Engineer: The target is a putative quinol monooxygenase from Actinomycetes, and the binder is a nanobody, with each chain numbered sequentially from its first residue.
Target sequence: MERYVFAKVTARPGNGPALRAAAQRIVPATRAEDGCLAYGLFQSAEDENELWFSARWRDQDALDAHGVSAHVAVWLGEVDRLATGPVQVSVARDVSEGEGE
Starting nanobody: QVQLVETGGGLVQTGGSLRLSCKASGRTRFTYSFGWFRQAPGKERDFVAKIRSSTGTTTYADSVKGRFTISRDNASNMVYLLMNNLKPEDTAVYYCAASLWYALSSGREDFWAYWGQGTQVTVSS

Structure prediction before any mutation:
């Protein structure tokens, strides 16, 4: 079952560019993961310190593997250093068309 | 770096109750979730329950649903596991754990960055 992931993280004042750079570094590695179907990084139009991720994963195993990857571990260290708090993650399923009808 | 210390274990009769406590200290503001695991003699460590720090959302292993309740007091940095209707199969060392990341698959220990020393729970006939 596919997993859709939406995430948000906010830099402390003055740390916006550094947090963005750290987030940008995980994009190519994440897109290369087995089971990563889509992965995007976005900056809030209203708050330059606020970043958003969108992702689509083939299944739970793919999402789990991402969570324990080396590039995520490095990223979480940067979040600890630069952000106001942990990455806030929501996992969802697509309900645009009804369930397999 | 987060330190976790469990208390409240002990000996209890079948059908009884215990409340485990976990005191979290250090850089707790970056902790995503707190959880409880247990390890029976000769077995692997198993997931019991977790609570998301920001929302209070809880998840339970099927074997404990309806009997165990995880809760958190942000003011005191305490995490609790209320265990009701205890059974001999609940006998284990119980560990408090903390994660820095979304732990959707709760059974993977490598999602959990910090662990307490454990507290023994023994449920007698």
């Amino acid at each position: 079952m596919e997993r859709y992931v939406f995430a948000k993280v906010t830099a402390r004042p003055g740390n916006g560019p550094a947090l963005r750079a750290a987030a940008q570094r995980i994009v190519p590695a994440t897109r290369a993961e087995d089971g990563c179907l889509a992965y995007g990084l976005f900056q809030s139009a209203e708050d330059e310190n606020e970043l958003w991720f969108s992702a689509r994963w083939r299944d739970q195993d793919a999402l789990d593997a991402h969570g324990v990857s080396a590039h995520v571990a490095v990223w979480l260290g940067e979040v600890d250093r630069l952000a106001t708090g942990p990455v806030q993650v929501s996992v969802a399923r697509d309900v645009s068309e009804g369930e397999g009808e | 770096q987060v330190q976790l210390v469990e208390t409240g274990g002990g000996l209890v009769q079948t059908g009884g109750s215990l409340r485990l406590s976990c005191k979290a200290s250090g850089r707790t503001r970056f902790t995503y979730s707190f959880g409880w695991f247990r390890q029976a003699p000769g077995k692997e460590r198993d997931f019991v329950a977790k609570i998301r720090s920001s929302t209070g959302t809880t998840t339970y292993a099927d074997s404990v649903k309806g009997r165990f309740t995880i809760s958190r007091d942000n003011a005191s940095n305490m995490v609790y596991l209320l265990m009701n209707n205890l059974k001999p199969e609940d006998t284990a060392v119980y560990y408090c754990a903390a994660s820095l990341w979304y732990a959707l698959s709760s059974g993977r220990e490598d999602f959990w960055a910090y662990w307490g020393q454990g507290t023994q729970v023994t449920v007698s006939s």
Every structure here, and every verdict on whether a change helps or hurts binding, is computed, and no experiment has checked them. The first mutant carries L100→R, W101→F, L104→F and S106→P. What do the old residues do?

Analyst: All four sit in CDR3, the third binding loop. W101 packs against the target's G67, V72 and L76, and L104 against its Q60. L100 only grazes L76, and S106 has no lasting contact. The mutant is far more likely to bind, by the model, so all four substitutions carry forward. R100's side chain now hydrogen-bonds to the backbone of L76. F101 adds V87 and V89 to its contacts, while F104 reaches L63, G67, V89 and V91, and its backbone hydrogen-bonds to Q60. Two phenylalanines probably suit this greasy patch, though the four changes share the credit.

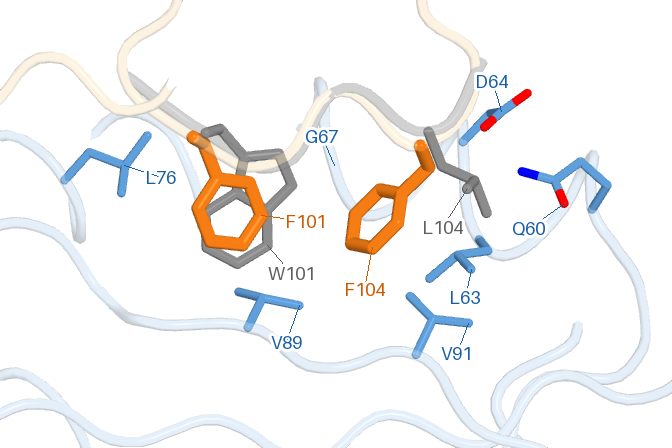
W101→F and L104→F in close-up, with the old side chains gray, the new ones orange and target residues, including L63, G67 and V89, in blue. In every panel, a dashed line is a polar contact in that particular model; some don't hold up in repeat predictions, and the text doesn't count them.

Engineer: On the current lead, take T31→S in CDR1 with F101→Y in CDR3.

Analyst: T31 just brushes the target's P86, while F101 covers G67, V72, L76, V87 and V89. This mutant comes out far behind in the prediction, and the lead stays. Y101 loses V87 and V89, and S31 touches nothing lasting. Elsewhere, F30 drops A83 and T84, and Y32 loses its hydrogen bond to the backbone of V89. Tyrosine's added hydroxyl is probably a poor fit among hydrophobic neighbors.

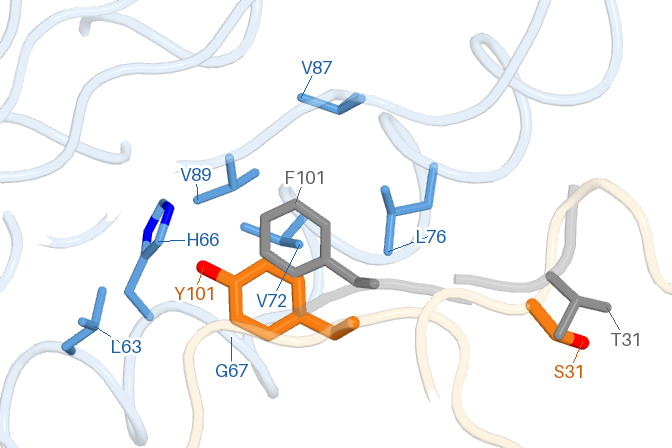
F101→Y and T31→S in close-up, with target residues including G67, V72, L76, V87 and V89.

Engineer: Next, F30→Y in CDR1, plus S105→D, R108→Y and F111→R in CDR3.

Analyst: F30 lies against a target stretch of V79, D80, A83, T84, G85 and P86. S105 hydrogen-bonds to Q60 and D64, R108 rests on D64, and F111 covers D64, G67 and V68. By the model, the mutant is far less likely to bind, so none of the four is kept. The model settles on no reliable placement, so new contacts can't be read. One plausible problem is D105, which brings a negative charge towards the target's own D64.

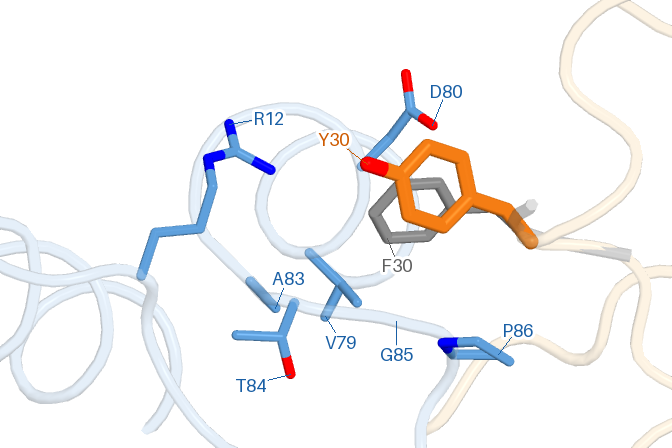
F30→Y, with the mutant laid onto the earlier design's pose, near target residues V79, D80, A83 and P86.

Engineer: What about R27→H in CDR1 with F101→H, Y102→F and F104→L in CDR3?

Analyst: R27's side chain hydrogen-bonds to the backbone of the target's D80, and Y102 packs against V89 and V91. F101 and F104 are the two phenylalanines on the hydrophobic patch. The prediction puts this mutant far behind the current lead, which stands. Again there is no trustworthy pose to inspect. Losing both phenylalanine rings, one to a more polar side chain and one to a smaller one, may well weaken the patch.

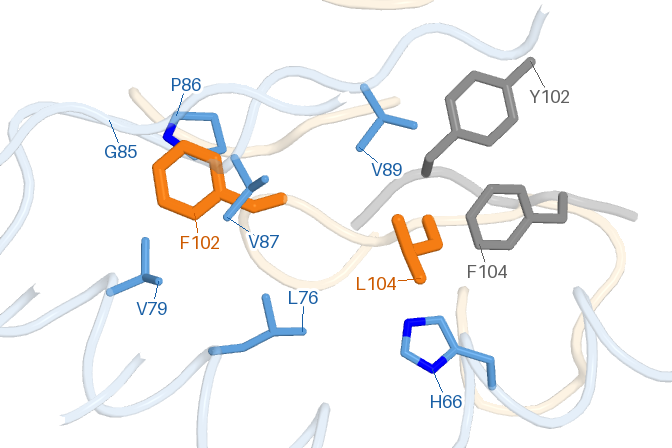
F104→L and Y102→F, with the mutant laid onto the earlier design's pose, near target residues L76, P86, V87 and V89.

Engineer: Then Y32→K in CDR1, with Y102→I and F104→V in CDR3.

Analyst: Y32 sits on the target's P86 and Q88, and its side chain hydrogen-bonds to the backbone of V89. Y102 lies on V89 and V91, and F104 fills the space around L63, G67, V89 and V91. The mutant is much less likely to bind, by the model, and is dropped. Its placement is too uncertain to yield contacts. Three aromatic side chains disappear together, which probably costs packing, but the trial can't say which matters most.

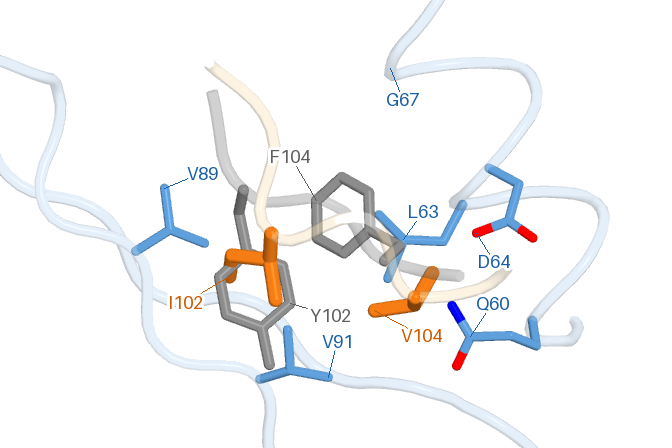
F104→V and Y102→I in close-up, with target residues including L63, G67, V89 and V91.

Engineer: A smaller change at two of those positions: Y32→F and F104→Y.

Analyst: The old contacts are those just described, including F104's backbone hydrogen bond to the target's Q60. The pair comes out far behind in the prediction, leaving the lead unchanged. F32 only skims P86, V87, Q88 and V89, and Y104 keeps L63 and V91 but loses G67, V89 and the backbone bond. Phenylalanine has no hydroxyl with which to replace Y32's hydrogen bond, a likely part of the loss.

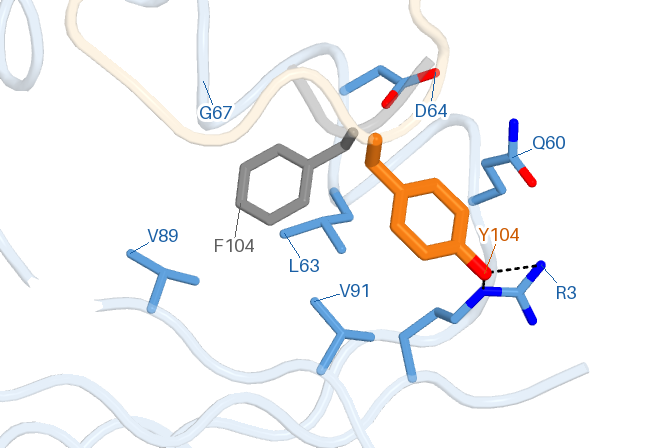
F104→Y in close-up, with target residues including Q60, L63, G67, V89 and V91.

Engineer: Now F30→R in CDR1, with S105→Q and D110→Y in CDR3.

Analyst: F30 covers the target's V79 to P86 stretch, S105 hydrogen-bonds to Q60 and D64, and D110 rests on V68. By the model, this mutant is far less likely to bind than the lead, which remains in place. No dependable pose emerges. Arginine puts a charge where F30 offered a greasy ring to V79, A83 and P86, a plausible cause among three.

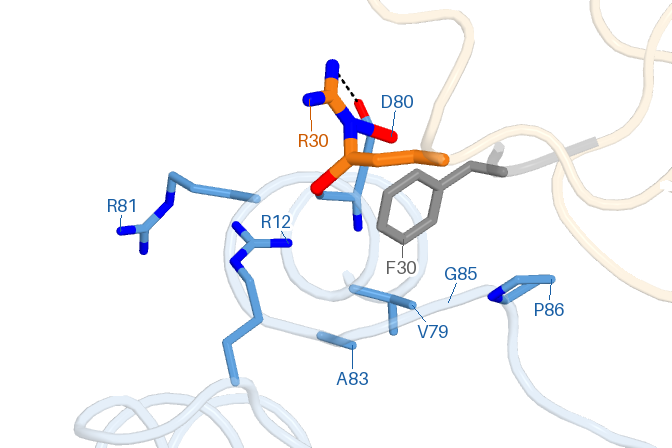
F30→R in close-up, with target residues including V79, D80, A83 and P86.

Engineer: Next, T31→V in CDR1 and Y102→H in CDR3.

Analyst: T31 grazes the target's P86, and Y102 packs against V89 and V91. The mutant comes out ahead in the prediction, by a plain margin, so V31 and H102 join the current lead. V31 still only grazes P86, and H102 keeps V89 but gives up V91. Contacts shrink rather than grow, so they don't explain the gain.

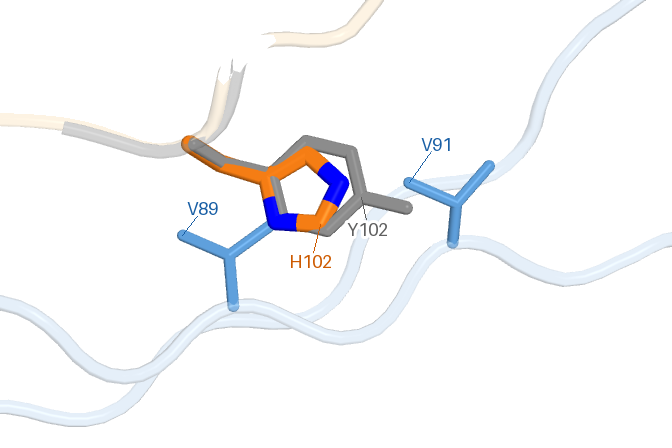
Y102→H in close-up, with target residues V89 and V91.

Engineer: Try two CDR3 substitutions, F101→Y and F111→R.

Analyst: F101 spans the target's G67, V72, L76, V87 and V89, while F111 covers D64, G67 and V68. The pair is far less likely to bind, by the model, and neither is kept. The pose is unreliable, so contacts are silent. Both replacements are more polar than phenylalanine, which likely suits this hydrophobic surface badly.

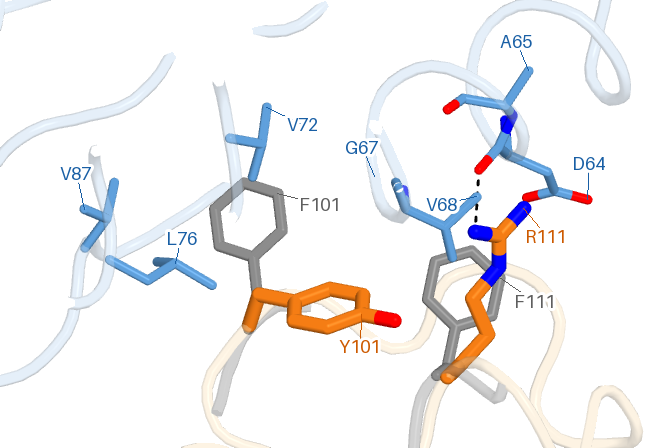
F101→Y and F111→R in close-up, with target residues including D64, G67, V68, V72 and L76.

Engineer: And R27→S in CDR1 with D110→T in CDR3?

Analyst: R27's side chain hydrogen-bonds to the backbone of the target's D80, and D110 rests on V68. This one comes out behind in the prediction, plainly though not drastically, and the lead holds. S27 makes no lasting contact and T110 only skims V68. Y32 gains packing on Q88, and R108 gains salt bridges with D61 and D64, yet these don't compensate. Serine is probably too short to replace arginine's reach.

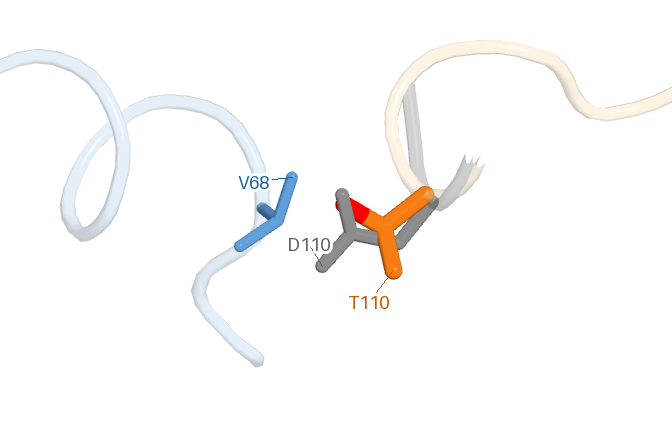
D110→T in close-up, with target residue V68.

Engineer: Four changes outside CDR3: R29→K and V31→I in CDR1, R52→N and S54→A in CDR2.

Analyst: R29 hydrogen-bonds to the backbone of the target's T84 and packs there, despite the like charge of R12 nearby. V31 grazes P86. R52 hydrogen-bonds to Q88 and to the backbone of V89, and S54 also bonds to Q88. The mutant is far less likely to bind, by the model, and is set aside. K29 keeps its hydrogen bond, but I31 and N52 hold nothing and A54 merely skims Q88. F101 also loses V87 and V89, and F104 its backbone bond to Q60. Alanine's side chain can't hydrogen-bond and asparagine is shorter than arginine, so a weakened polar anchor is a likely factor.

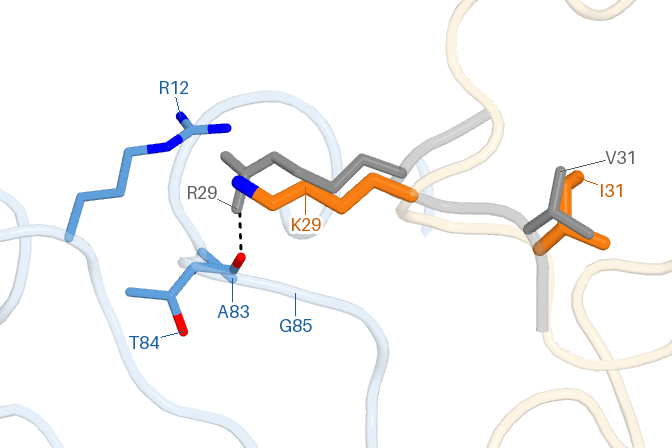
R29→K and V31→I in close-up, with target residues R12, A83, T84 and G85.

Engineer: Now Y32→L in CDR1, with F101→W, H102→F and F104→L in CDR3.

Analyst: Y32 touches the target's P86 and hydrogen-bonds to the backbone of V89, where H102 also packs. F101 and F104 cover the hydrophobic patch, F104 now reaching V5 as well. The prediction places the mutant far behind, so the lead is unchanged. No pose is reliable enough to read. Leucine can't make Y32's hydrogen bond, which may contribute, but four changes are entangled.

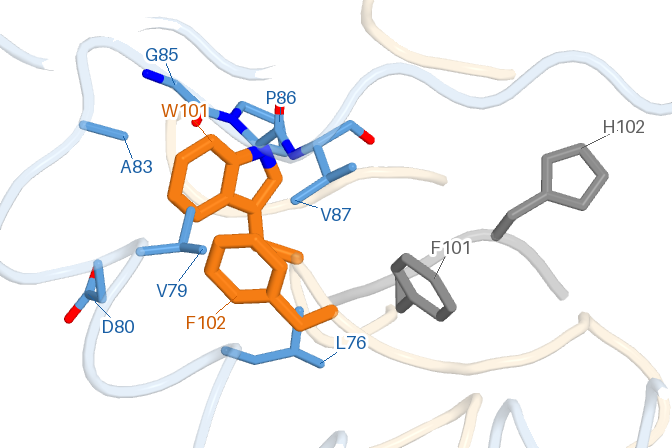
F101→W and H102→F, with the mutant laid onto the earlier design's pose, near target residues L76, P86 and V87.

Engineer: What of F34→M in CDR1, T57→S in CDR2 and A103→P in CDR3?

Analyst: None of the three old residues has a lasting contact with the target. Even so, the mutant is far less likely to bind, by the model, and nothing carries over. Its pose is uncertain too, and the contacts offer no explanation.

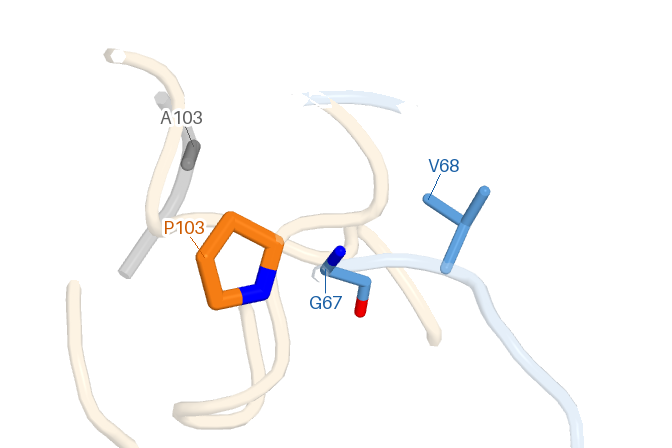
A103→P, with the mutant laid onto the earlier design's pose, near target residues G67 and V68.

Engineer: Then Y32→T in CDR1, with F101→I, F104→L and S105→W in CDR3.

Analyst: These are Y32's hold on the target's P86 and V89, the two phenylalanines on the patch, and S105's hydrogen bonds to Q60 and D64. The mutant trails the lead by a wide margin in the prediction and is rejected. T32 skims P86, I101 keeps only G67, L104 keeps V91 and touches Q60, and W105 finds nothing lasting. R52 and S54 lose Q88, and R108 loses D64. The smaller, non-aromatic side chains at 32, 101 and 104 probably cover too little surface.

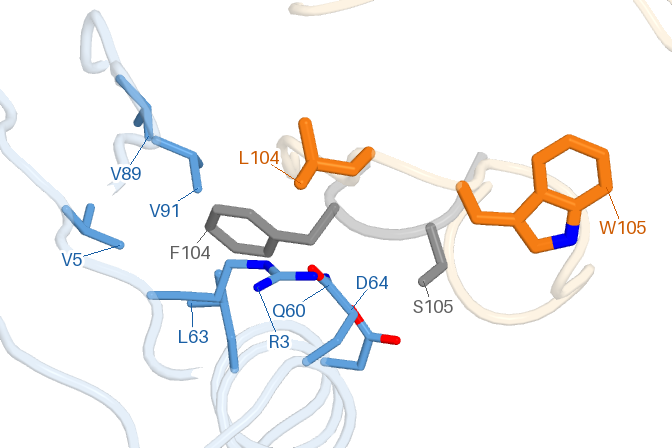
F104→L and S105→W in close-up, with target residues including Q60, L63, D64, V89 and V91.

Engineer: Next, Y32→M in CDR1 and F111→W in CDR3.

Analyst: Y32 does the job just described, and F111 covers the target's D64, G67 and V68. By the model, the pair is far less likely to bind, so the lead stays. W111 keeps all three contacts and adds a hydrogen bond to D64, and H102 gains one to the backbone of V89. But M32 keeps only P86, F30 loses A83 and T84, and R52 loses Q88. Methionine can't supply tyrosine's hydroxyl, a likely part of the cost.

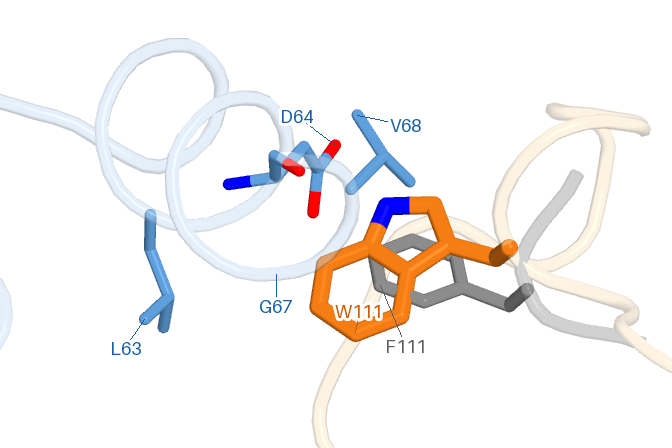
F111→W in close-up, with target residues L63, D64, G67 and V68.

Engineer: Now T57→S in CDR2, with A103→P and E109→T in CDR3.

Analyst: None of the old residues has a lasting contact with the target. The mutant comes out ahead in the prediction, by a plain margin, and all three substitutions are adopted. The new residues touch nothing lasting either, so contacts don't explain the gain. S57 and P103 also appeared beside F34→M in a mutant that fell far behind. That makes F34→M the suspect there, though E109→T differs too.

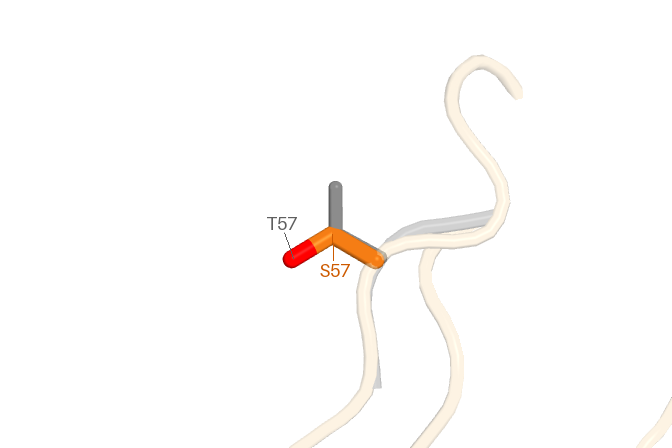
T57→S in close-up, with no target residue near enough to be drawn.

Engineer: Which design finishes as the overall best?

Analyst: This last mutant, which the model rates far more likely to bind than the starting design.
Final nanobody: QVQLVETGGGLVQTGGSLRLSCKASGRTRFVYSFGWFRQAPGKERDFVAKIRSSTGSTTYADSVKGRFTISRDNASNMVYLLMNNLKPEDTAVYYCAASRFHPFSPGRTDFWAYWGQGTQVTVSS

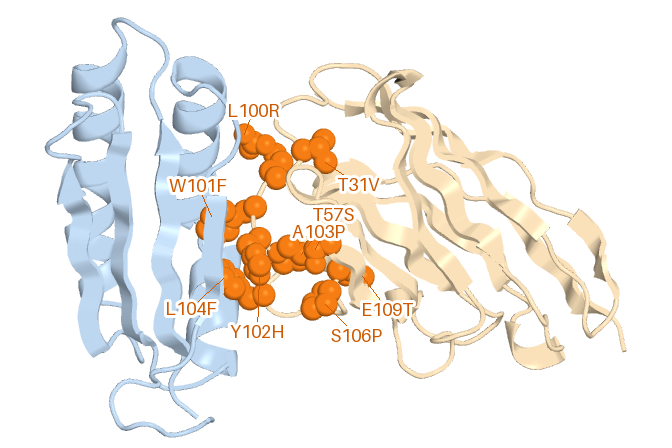
The whole final complex, with the target pale blue, the binder pale orange and the side chains that differ from the start shown as orange spheres.

Engineer: So what does this target want from a binder?

Analyst: The predictions favor phenylalanine at 101 and 104, against the target's hydrophobic patch of L63, G67, V72, L76, V87, V89 and V91. Every later replacement there, whether polar, smaller or bulkier, sits in a mutant that falls far behind. F30 and F111 also look best left as phenylalanine. Y32 seems to need both its ring and its hydroxyl, since K, F, L, T and M all appear in losing mutants.

Around the patch, the predictions favor polar side chains that reach specific partners: R27 to D80, R29 to T84, R52 and S54 to Q88, R100 to L76, and a small S105 to Q60 and D64. Avoid charge or extra polarity on the patch, and avoid trimming the polar anchors. Position 102 accepts histidine in a winning pair, while F and I appear only in losing groups. F34 is best left alone, although it touches nothing.

Almost all of this comes from substitutions made together, so each position's role is a strong suspicion rather than an isolated effect.